# Side-chain swaps in an antibody Fv against a DUF2283 domain-containing protein

The starting design was an antibody Fv of 238 residues that had no reliably predicted placement on its target, a DUF2283 domain-containing protein. All structures and outcomes here came from computation, and none from experiment.

Target sequence: MASVEFDDEVKAIYIRFKDEKIAISEPLADNVVIDVDEKGEIVGIEVLLPKLDERQMEFVNKVLKAKV

Starting design: VH: QVQLVESGGGVVRPGRSLRLSCAASGFTVRKNDMNWVRQAPGKGLEWVAYIKKVGGQTYYRDSVKGRFTISRDDSKNTLYLQMNSLRTEDTAVYYCARGMQQDPGLGLFPRSMEVWGLGTTVTVSS VL: DIVMTQSPLSLSVTPGEPASISCRSSQSLVDLLGNSQLDWYLQKPGHSPQLLIYLASNRASGVPDRFSGSGSGTEYTLKISRVEAEDVGVYYCMQGRQIQPTFGQGTKLEIK

Folding the sequences together gives this model.
Amino acid sequence: MASVEFDDEVKAIYIRFKDEKIAISEPLADNVVIDVDEKGEIVGIEVLLPKLDERQMEFVNKVLKAKV
Amino acid sequence: QVQLVESGGGVVRPGRSLRLSCAASGFTVRKNDMNWVRQAPGKGLEWVAYIKKVGGQTYYRDSVKGRFTISRDDSKNTLYLQMNSLRTEDTAVYYCARGMQQDPGLGLFPRSMEVWGLGTTVTVSS
Amino acid sequence: DIVMTQSPLSLSVTPGEPASISCRSSQSLVDLLGNSQLDWYLQKPGHSPQLLIYLASNRASGVPDRFSGSGSGTEYTLKISRVEAEDVGVYYCMQGRQIQPTFGQGTKLEIK
Repeated sequence: MASVEFDDEVKAIYIRFKDEKIAISEPLADNVVIDVDEKGEIVGIEVLLPKLDERQMEFVNKVLKAKV
Repeated sequence: QVQLVESGGGVVRPGRSLRLSCAASGFTVRKNDMNWVRQAPGKGLEWVAYIKKVGGQTYYRDSVKGRFTISRDDSKNTLYLQMNSLRTEDTAVYYCARGMQQDPGLGLFPRSMEVWGLGTTVTVSS
Repeated sequence: DIVMTQSPLSLSVTPGEPASISCRSSQSLVDLLGNSQLDWYLQKPGHSPQLLIYLASNRASGVPDRFSGSGSGTEYTLKISRVEAEDVGVYYCMQGRQIQPTFGQGTKLEIK
């Protein structure tokens, strides 16, 4: 149902809950932005990851693949 | 030095297509939010399209949705605007613009357009 | 869409005197973090637009401190403490609260 994409170029995760038109991108705090449709329902979440070393990045990649 | 240079404008009849290019230097297009903004002759500024750096998500003003496509080519460090089914009301100078970087540590998420190109003119007339 | 309304649409200012431009939005521009998603741009004659003020009150890099922005919610003001000849052009406010940003109509500033 939800999909998760890791964007290695900008070190960010995008979590998509549905395929809808986004009306507002709302910053929540720190490195999190939510995309919200016209009805006020969450379409997706953008998470900017901190700068990670190779070991930490490998761990993050394993966690993200395991959730697929 | 940071620079954006648009090209591909011209004079076309309604219903035709054009592709605008925006060549970037001094920074990487892929790592920045990018915009197209237009200005009809003697008129104000009008935002057209936006591509987010995260996931490459794209957004359009309602009047161009379905006709225009924003894209980027990372190997050429270039932003594009494909304009199909052109109408006379699409006549304008088209600017590409680089979005300002966010500062999550300070809670700053501007949608501001920090760097602007020189513009390229599109004229759609019968 | 959020409608942005500027006033005045034109003003003529004696060099060295202050100028003030207002921008009103049809909805609040304040995000959940408390920042107002309101920018000011200047387009000098024959030039591309340039960013002056972002998030209502922050000066962009290289912008002189005679430019200041203020306001919150639905009402915003750009002030120039002492107008100089190089300040001639059209000033636009823009909201970035929604996915589709929208600009005001522009305010033309001239030197008299």

Binder residues are marked HC for the heavy chain or LC for the light chain, and are numbered sequentially along each chain rather than by an antibody convention. Each candidate was built from and compared with the reference, meaning the best design so far.

1. With HC R30→K + HC G55→D + HC F109→Y, the candidate was predicted to bind about as strongly as the starting design. The swaps kept a positive charge in CDR-H1, added a negative one in CDR-H2 and gave a CDR-H3 ring a hydroxyl. Neither design settled into a clear position, so contacts could not explain the tie. The starting design remained the reference.

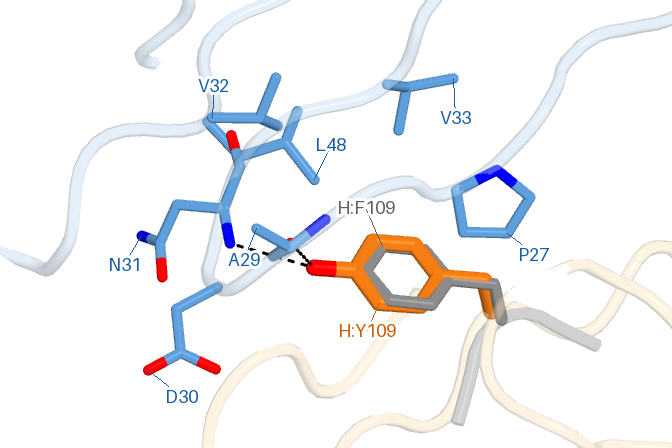
HC F109→Y near target P27, N31 and V33, with the old side chain gray, the new one orange and target residues blue. Here and below, any dashes link polar atoms that lie close in one sampled model; the discussion ignores those that don't recur across predictions.

2. Once HC K52→E + HC G55→P were made, the binder was expected to grip the target more loosely than the reference. Reversing a charge and replacing flexible glycine with rigid proline could each have disturbed CDR-H2, but there were no dependable contacts to compare. Both swaps were dropped.

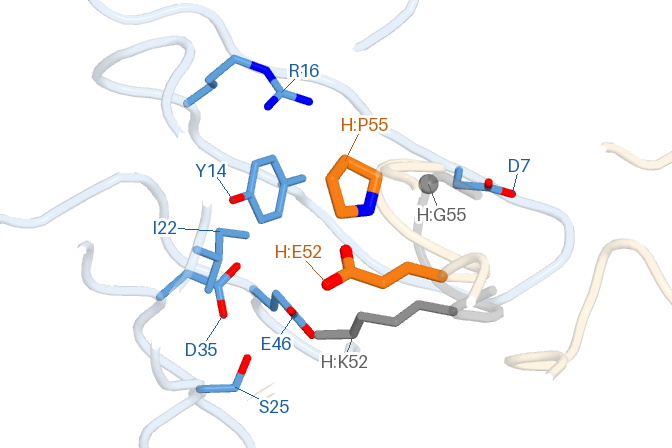
HC K52→E + HC G55→P with target D7, Y14, I22 and E46.

3. HC G56→S + LC L32→F gave roughly equal predicted affinity. The CDR-H2 serine found no lasting partner. The CDR-L1 phenylalanine lay against target E26 and L28 and made a backbone hydrogen bond to E26, but these contacts brought no net advantage, and the reference stood.

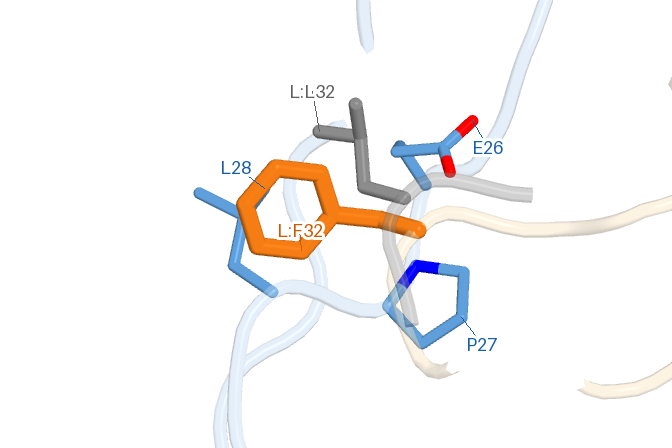
LC L32→F beside target E26, P27 and L28.

4. For HC Q57→E + HC F109→Y, modelled association was favored over the reference. Where the starting placement had been uncertain, HC E57 in CDR-H2 now formed a salt bridge with target R16, an attraction unavailable to neutral glutamine. HC Y109 rested on target P27 and V33 and hydrogen-bonded to the backbone of target N31. Tyrosine plausibly suited this patch by offering both a nonpolar face and a polar tip, though it had brought no gain alongside the other swaps of candidate 1. The pair was carried forward as the new reference.

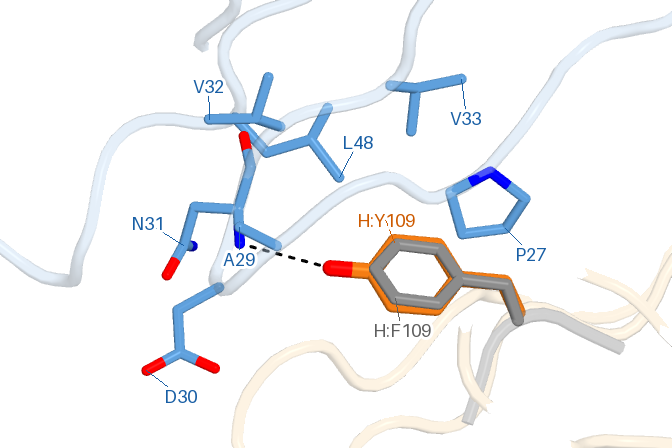
HC F109→Y among target P27, N31, V33 and L48.

5. Introducing HC Y59→W + LC L32→D greatly lowered predicted affinity. In the reference, HC Y59 of CDR-H2 lay along target K21 and I22 and hydrogen-bonded to the I22 backbone, while LC L32 touched target E26 and made a backbone hydrogen bond to it. The candidate could not be placed reliably and was discarded. Tryptophan may have been too bulky, or aspartate may have been repelled by the target glutamate.

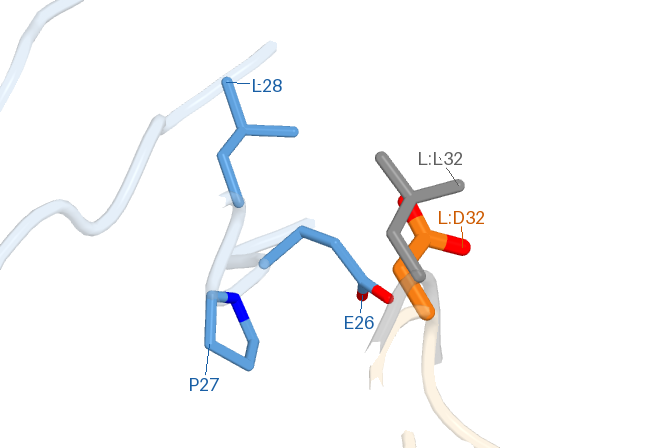
LC L32→D next to target E26, P27 and L28.

6. The computed effect of HC E57→Q + LC L32→F was reduced target engagement. Glutamine gave up the salt bridge and only grazed target Y14, R16, I22 and D35. Nearby, HC K52 lost its contact with target I22, HC T58 and HC Y59 lost theirs with target K21, and HC K65 came close to the like charge of that lysine. The phenylalanine kept the contacts with target E26 and added L28. Because it had been tolerated in candidate 3, the lost salt bridge seemed the likelier cause. The reference was retained.

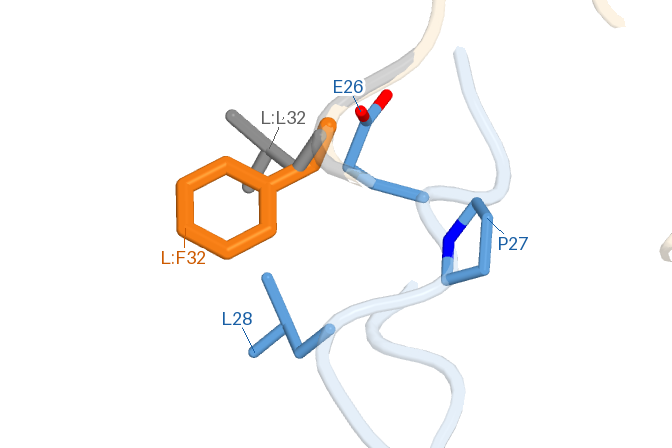
LC L32→F alongside target E26, P27 and L28.

7. The HC T28→K + LC L33→F candidate was predicted to bind far less strongly and was set aside. HC T28 in CDR-H1 had made no consistent contact, whereas LC L33 in CDR-L1 had leaned on target P27. A rigid aromatic ring may have fitted poorly there, but the candidate had no clear placement, and the added lysine could not be ruled out.

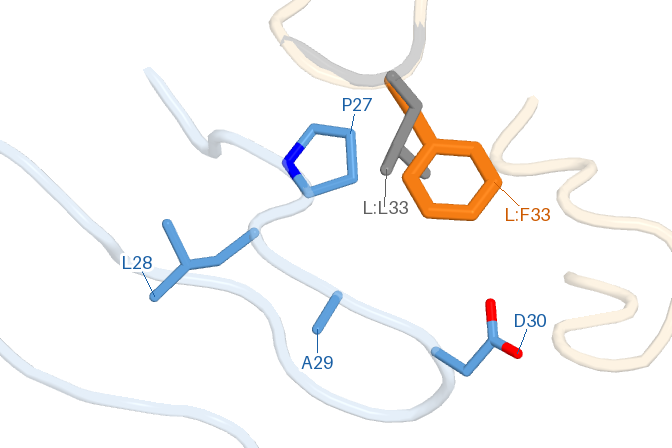
LC L33→F near target P27, L28, A29 and D30.

8. With HC K53→Y + HC E57→Q, the expected grip was much looser. In CDR-H2, HC K53 had touched target V10 and HC E57 had paired with target R16. The candidate lacked a defined binding position and was not kept. Removing the glutamate again accompanied a loss, although the broad tyrosine ring could have contributed.

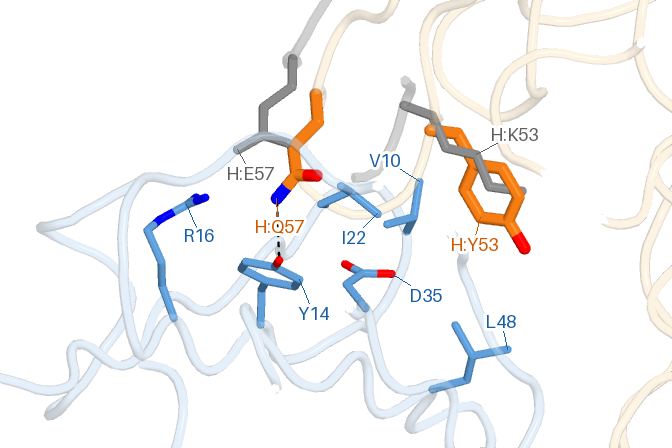
HC K53→Y + HC E57→Q with target V10, Y14, R16 and I22.

9. HC Y59→F + HC Y109→F produced a loss of predicted affinity. The tyrosines had hydrogen-bonded to the target backbone at I22 and N31, respectively. Phenylalanine preserved each ring without its hydroxyl, and the binder's placement became uncertain, suggesting that at least one hydroxyl helped to hold it. Both tyrosines stayed.

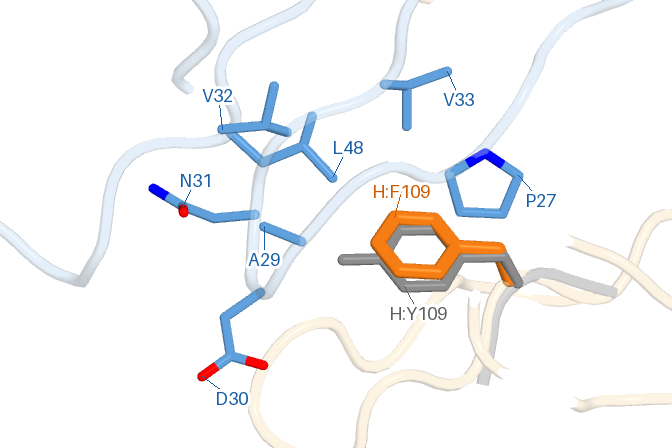
HC Y109→F beside target P27, N31 and V33.

10. For HC K52→Y + HC K53→H + LC I99→M, modelled association was strongly disfavored. HC K52 had lain against target I22 and formed a salt bridge with E46, and HC K53 had met target V10. LC I99 in CDR-L3 had contacted target I22 and A23, pairing backbone to backbone with A23. No trustworthy arrangement emerged, and the swaps were dropped. Removing the charged partner of target E46 was one plausible cause.

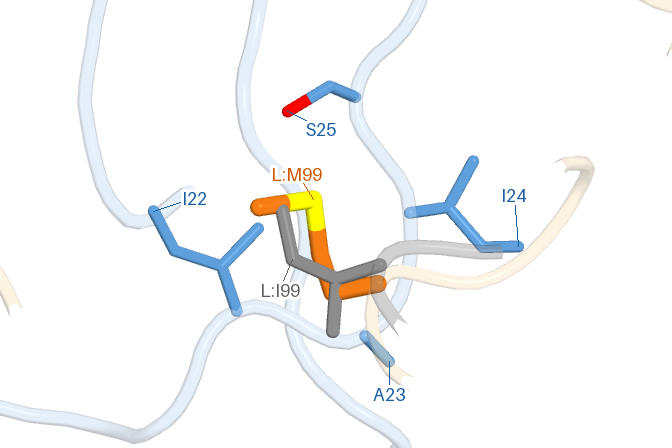
LC I99→M along target I22, A23, I24 and S25.

11. Introducing HC V54→W + LC L32→K + LC R97→H sharply lowered computed affinity. HC V54 in CDR-H2 had nestled against target A12, Y14 and E46, where tryptophan may have been too large. LC R97 in CDR-L3 had formed a salt bridge with target E26, which a mostly neutral histidine would struggle to keep. Replacing LC L32, another neighbor of that glutamate, with lysine did not rescue the combination. Its contacts were unresolved, and the reference stood.

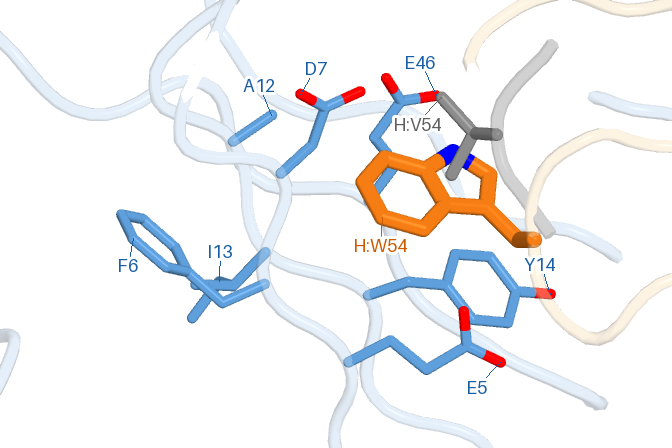
HC V54→W among target D7, A12, Y14 and E46.

12. The predicted effect of HC K52→Y + LC L33→I was a large reduction in engagement. As in candidate 10, tyrosine replaced the lysine that had paired with target E46. Isoleucine, which branches closer to the backbone than leucine, may also have altered the fit at target P27. The candidate found no clear seat on the target and was discarded.

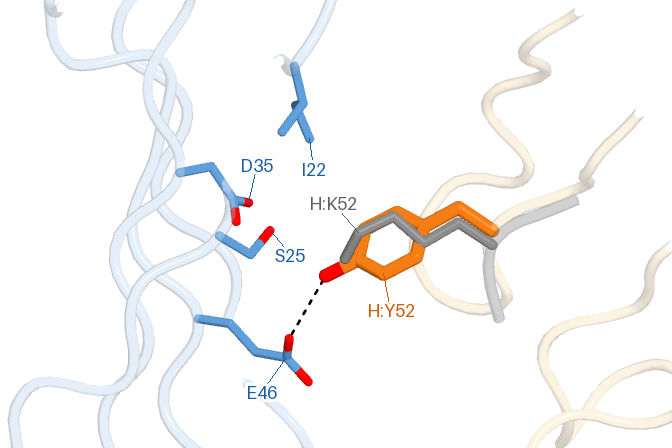
HC K52→Y near target I22, S25, D35 and E46.

13. The HC R30→H + HC K52→E + HC Y109→P candidate was computed to bind far less strongly. HC R30 had formed a salt bridge with target D7 and touched E9, so the first two swaps withdrew positive charge from acidic partners and risked repulsion at target E46. Proline removed the aromatic ring and hydroxyl that had served target P27, V33 and N31. With the candidate's placement unknown, any of these could have mattered, and none was kept.

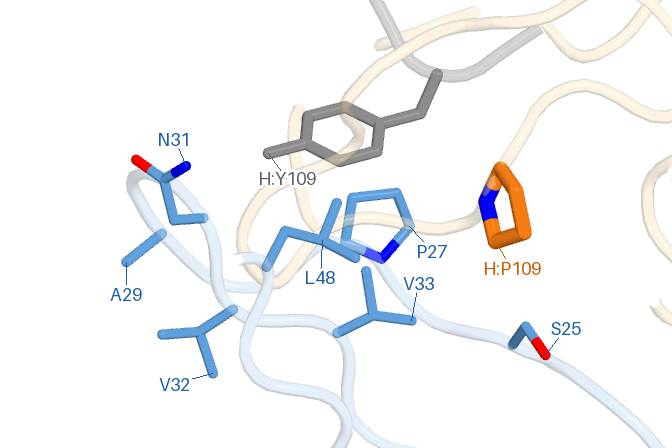
HC Y109→P, laid onto the earlier design's pose, near target P27, N31 and V33.

14. Once LC L32→G + LC R97→H + LC I99→L were made, the expected grip loosened greatly. Two swaps removed side chains that had engaged target E26, and the third reshaped the one beside target I22 and A23. The light chain may thus have lost support along this target strand, though the new contacts could not be established. The reference was unchanged.

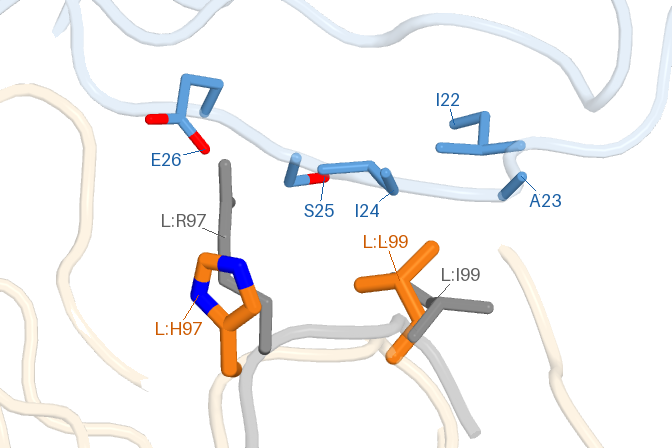
LC R97→H + LC I99→L along target I22 through E26.

15. HC R30→K + HC Y59→W + LC R97→G gave a large loss of predicted affinity. Glycine could not maintain the salt bridge to target E26, lysine offered a shorter reach toward target D7, and tryptophan again displaced the tyrosine at target K21 and I22. No reliable arrangement was available to separate these possible causes, and the candidate was dropped.

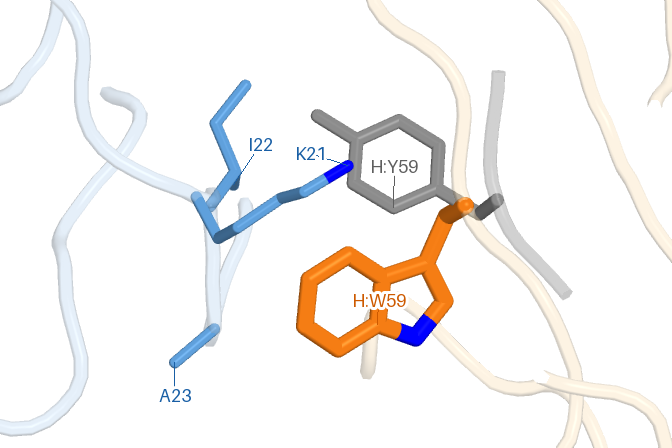
HC Y59→W beside target K21, I22 and A23.

16. For HC V54→I + LC D31→N, modelled association was favored over the reference. Isoleucine, one carbon larger than valine, kept the contacts with target A12, Y14 and E46 and also reached V10. In CDR-L1, asparagine touched target P27 just as aspartate had, but without a negative charge near an acidic stretch of the target. Fuller packing, reduced repulsion or both may have helped. This candidate became the reference.

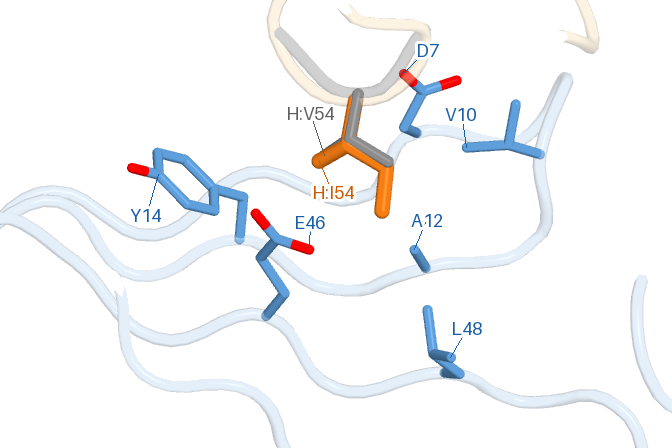
HC V54→I among target V10, A12, Y14 and E46.

17. Introducing HC R30→K + HC T58→V lowered predicted affinity. Lysine lost arginine's salt bridge to target D7 and merely brushed E9 and V10. Valine in CDR-H2 preserved the backbone hydrogen bond to target K21, and LC L33 gained a contact with target A29. The contacts suggested that positive charge alone could not replace arginine's longer, forked side chain, although a cost from valine remained possible. Neither swap was kept.

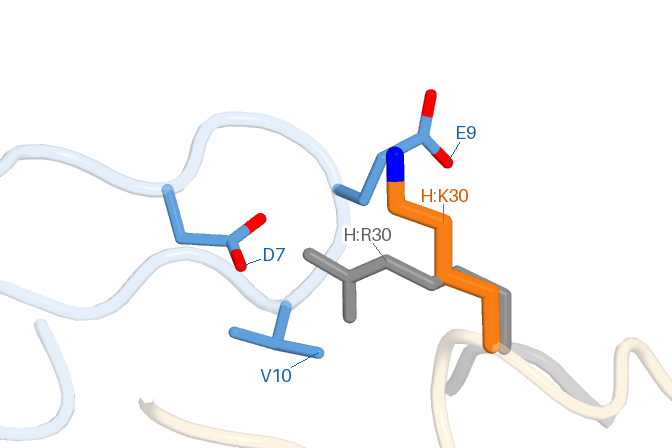
HC R30→K near target D7, E9 and V10.

18. The computed effect of HC G55→R + HC L106→T + LC L33→R was improved engagement. HC G55 had only skimmed target D7, whereas arginine formed a salt bridge with target E5 and lay against Y14 and R16, despite the latter's like charge. LC R33 kept leucine's contacts with target P27 and L28, added packing and a hydrogen bond to the backbone at A29, and formed a salt bridge with D30. Neither residue at HC position 106 in CDR-H3 made steady contact. Elsewhere, HC P104 gained target L48, while HC I54 lost target V10 and A12. The new charge pairs offered the likeliest explanation, though no swap was isolated, and all three were carried forward.

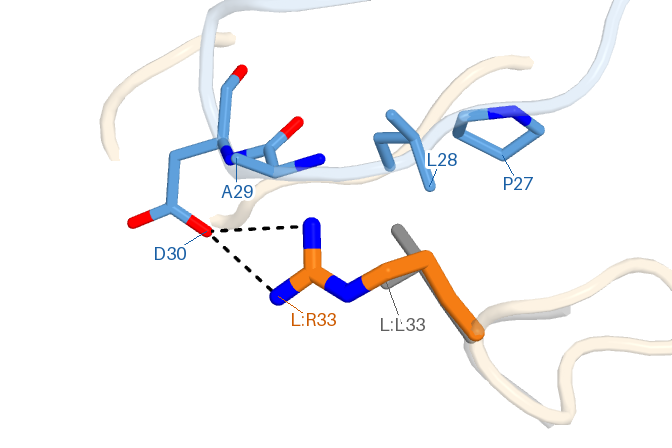
LC L33→R beside target P27, L28, A29 and D30.

Candidate 18 was the best design overall, with predicted binding far better than that of the start, although its modelled interface was only moderately certain. It carried HC V54→I + HC G55→R + HC Q57→E + HC L106→T + HC F109→Y + LC D31→N + LC L33→R.

Final design: VH: QVQLVESGGGVVRPGRSLRLSCAASGFTVRKNDMNWVRQAPGKGLEWVAYIKKIRGETYYRDSVKGRFTISRDDSKNTLYLQMNSLRTEDTAVYYCARGMQQDPGTGLYPRSMEVWGLGTTVTVSS VL: DIVMTQSPLSLSVTPGEPASISCRSSQSLVNLRGNSQLDWYLQKPGHSPQLLIYLASNRASGVPDRFSGSGSGTEYTLKISRVEAEDVGVYYCMQGRQIQPTFGQGTKLEIK

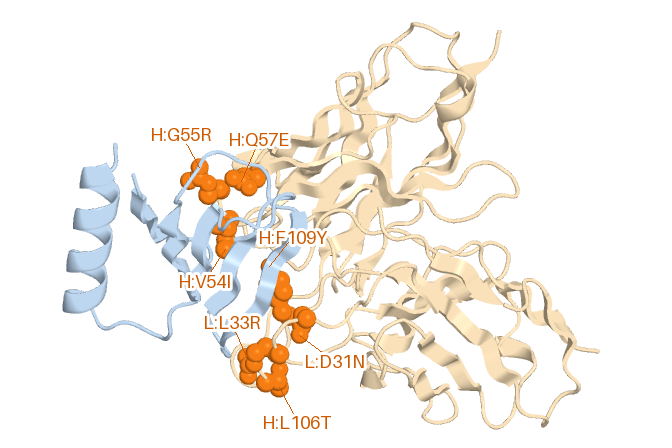
The whole final complex, with the target pale blue, the binder pale orange and side chains that differ from the start as orange spheres.

For this target, the predictions favored long, positive side chains facing its acidic residues: HC R30 at target D7, HC K52 at E46, HC R55 at E5, LC R33 at D30 and LC R97 at E26. Target R16 called for the opposite charge, supplied by HC E57.

They also favored moderately sized aliphatic side chains, with HC I54 against target Y14 and E46, LC L32 against E26, and LC I99 against I22 and A23. Tyrosine suited HC position 59, where it packed and hydrogen-bonded at target I22, and HC position 109, although only the contact with target P27 persisted there in the final model. Backbone hydrogen bonds from HC T58, LC L32 and LC I99 further tied the binder to the target stretch from K21 to E26.

The predictions disfavored combinations that neutralized or reversed the paired charges, shortened HC R30 to lysine, put tryptophan at HC position 54 or 59, removed both tyrosine hydroxyls, or placed an acid beside target E26. Because every candidate combined swaps, each preference at a single position remained an inference.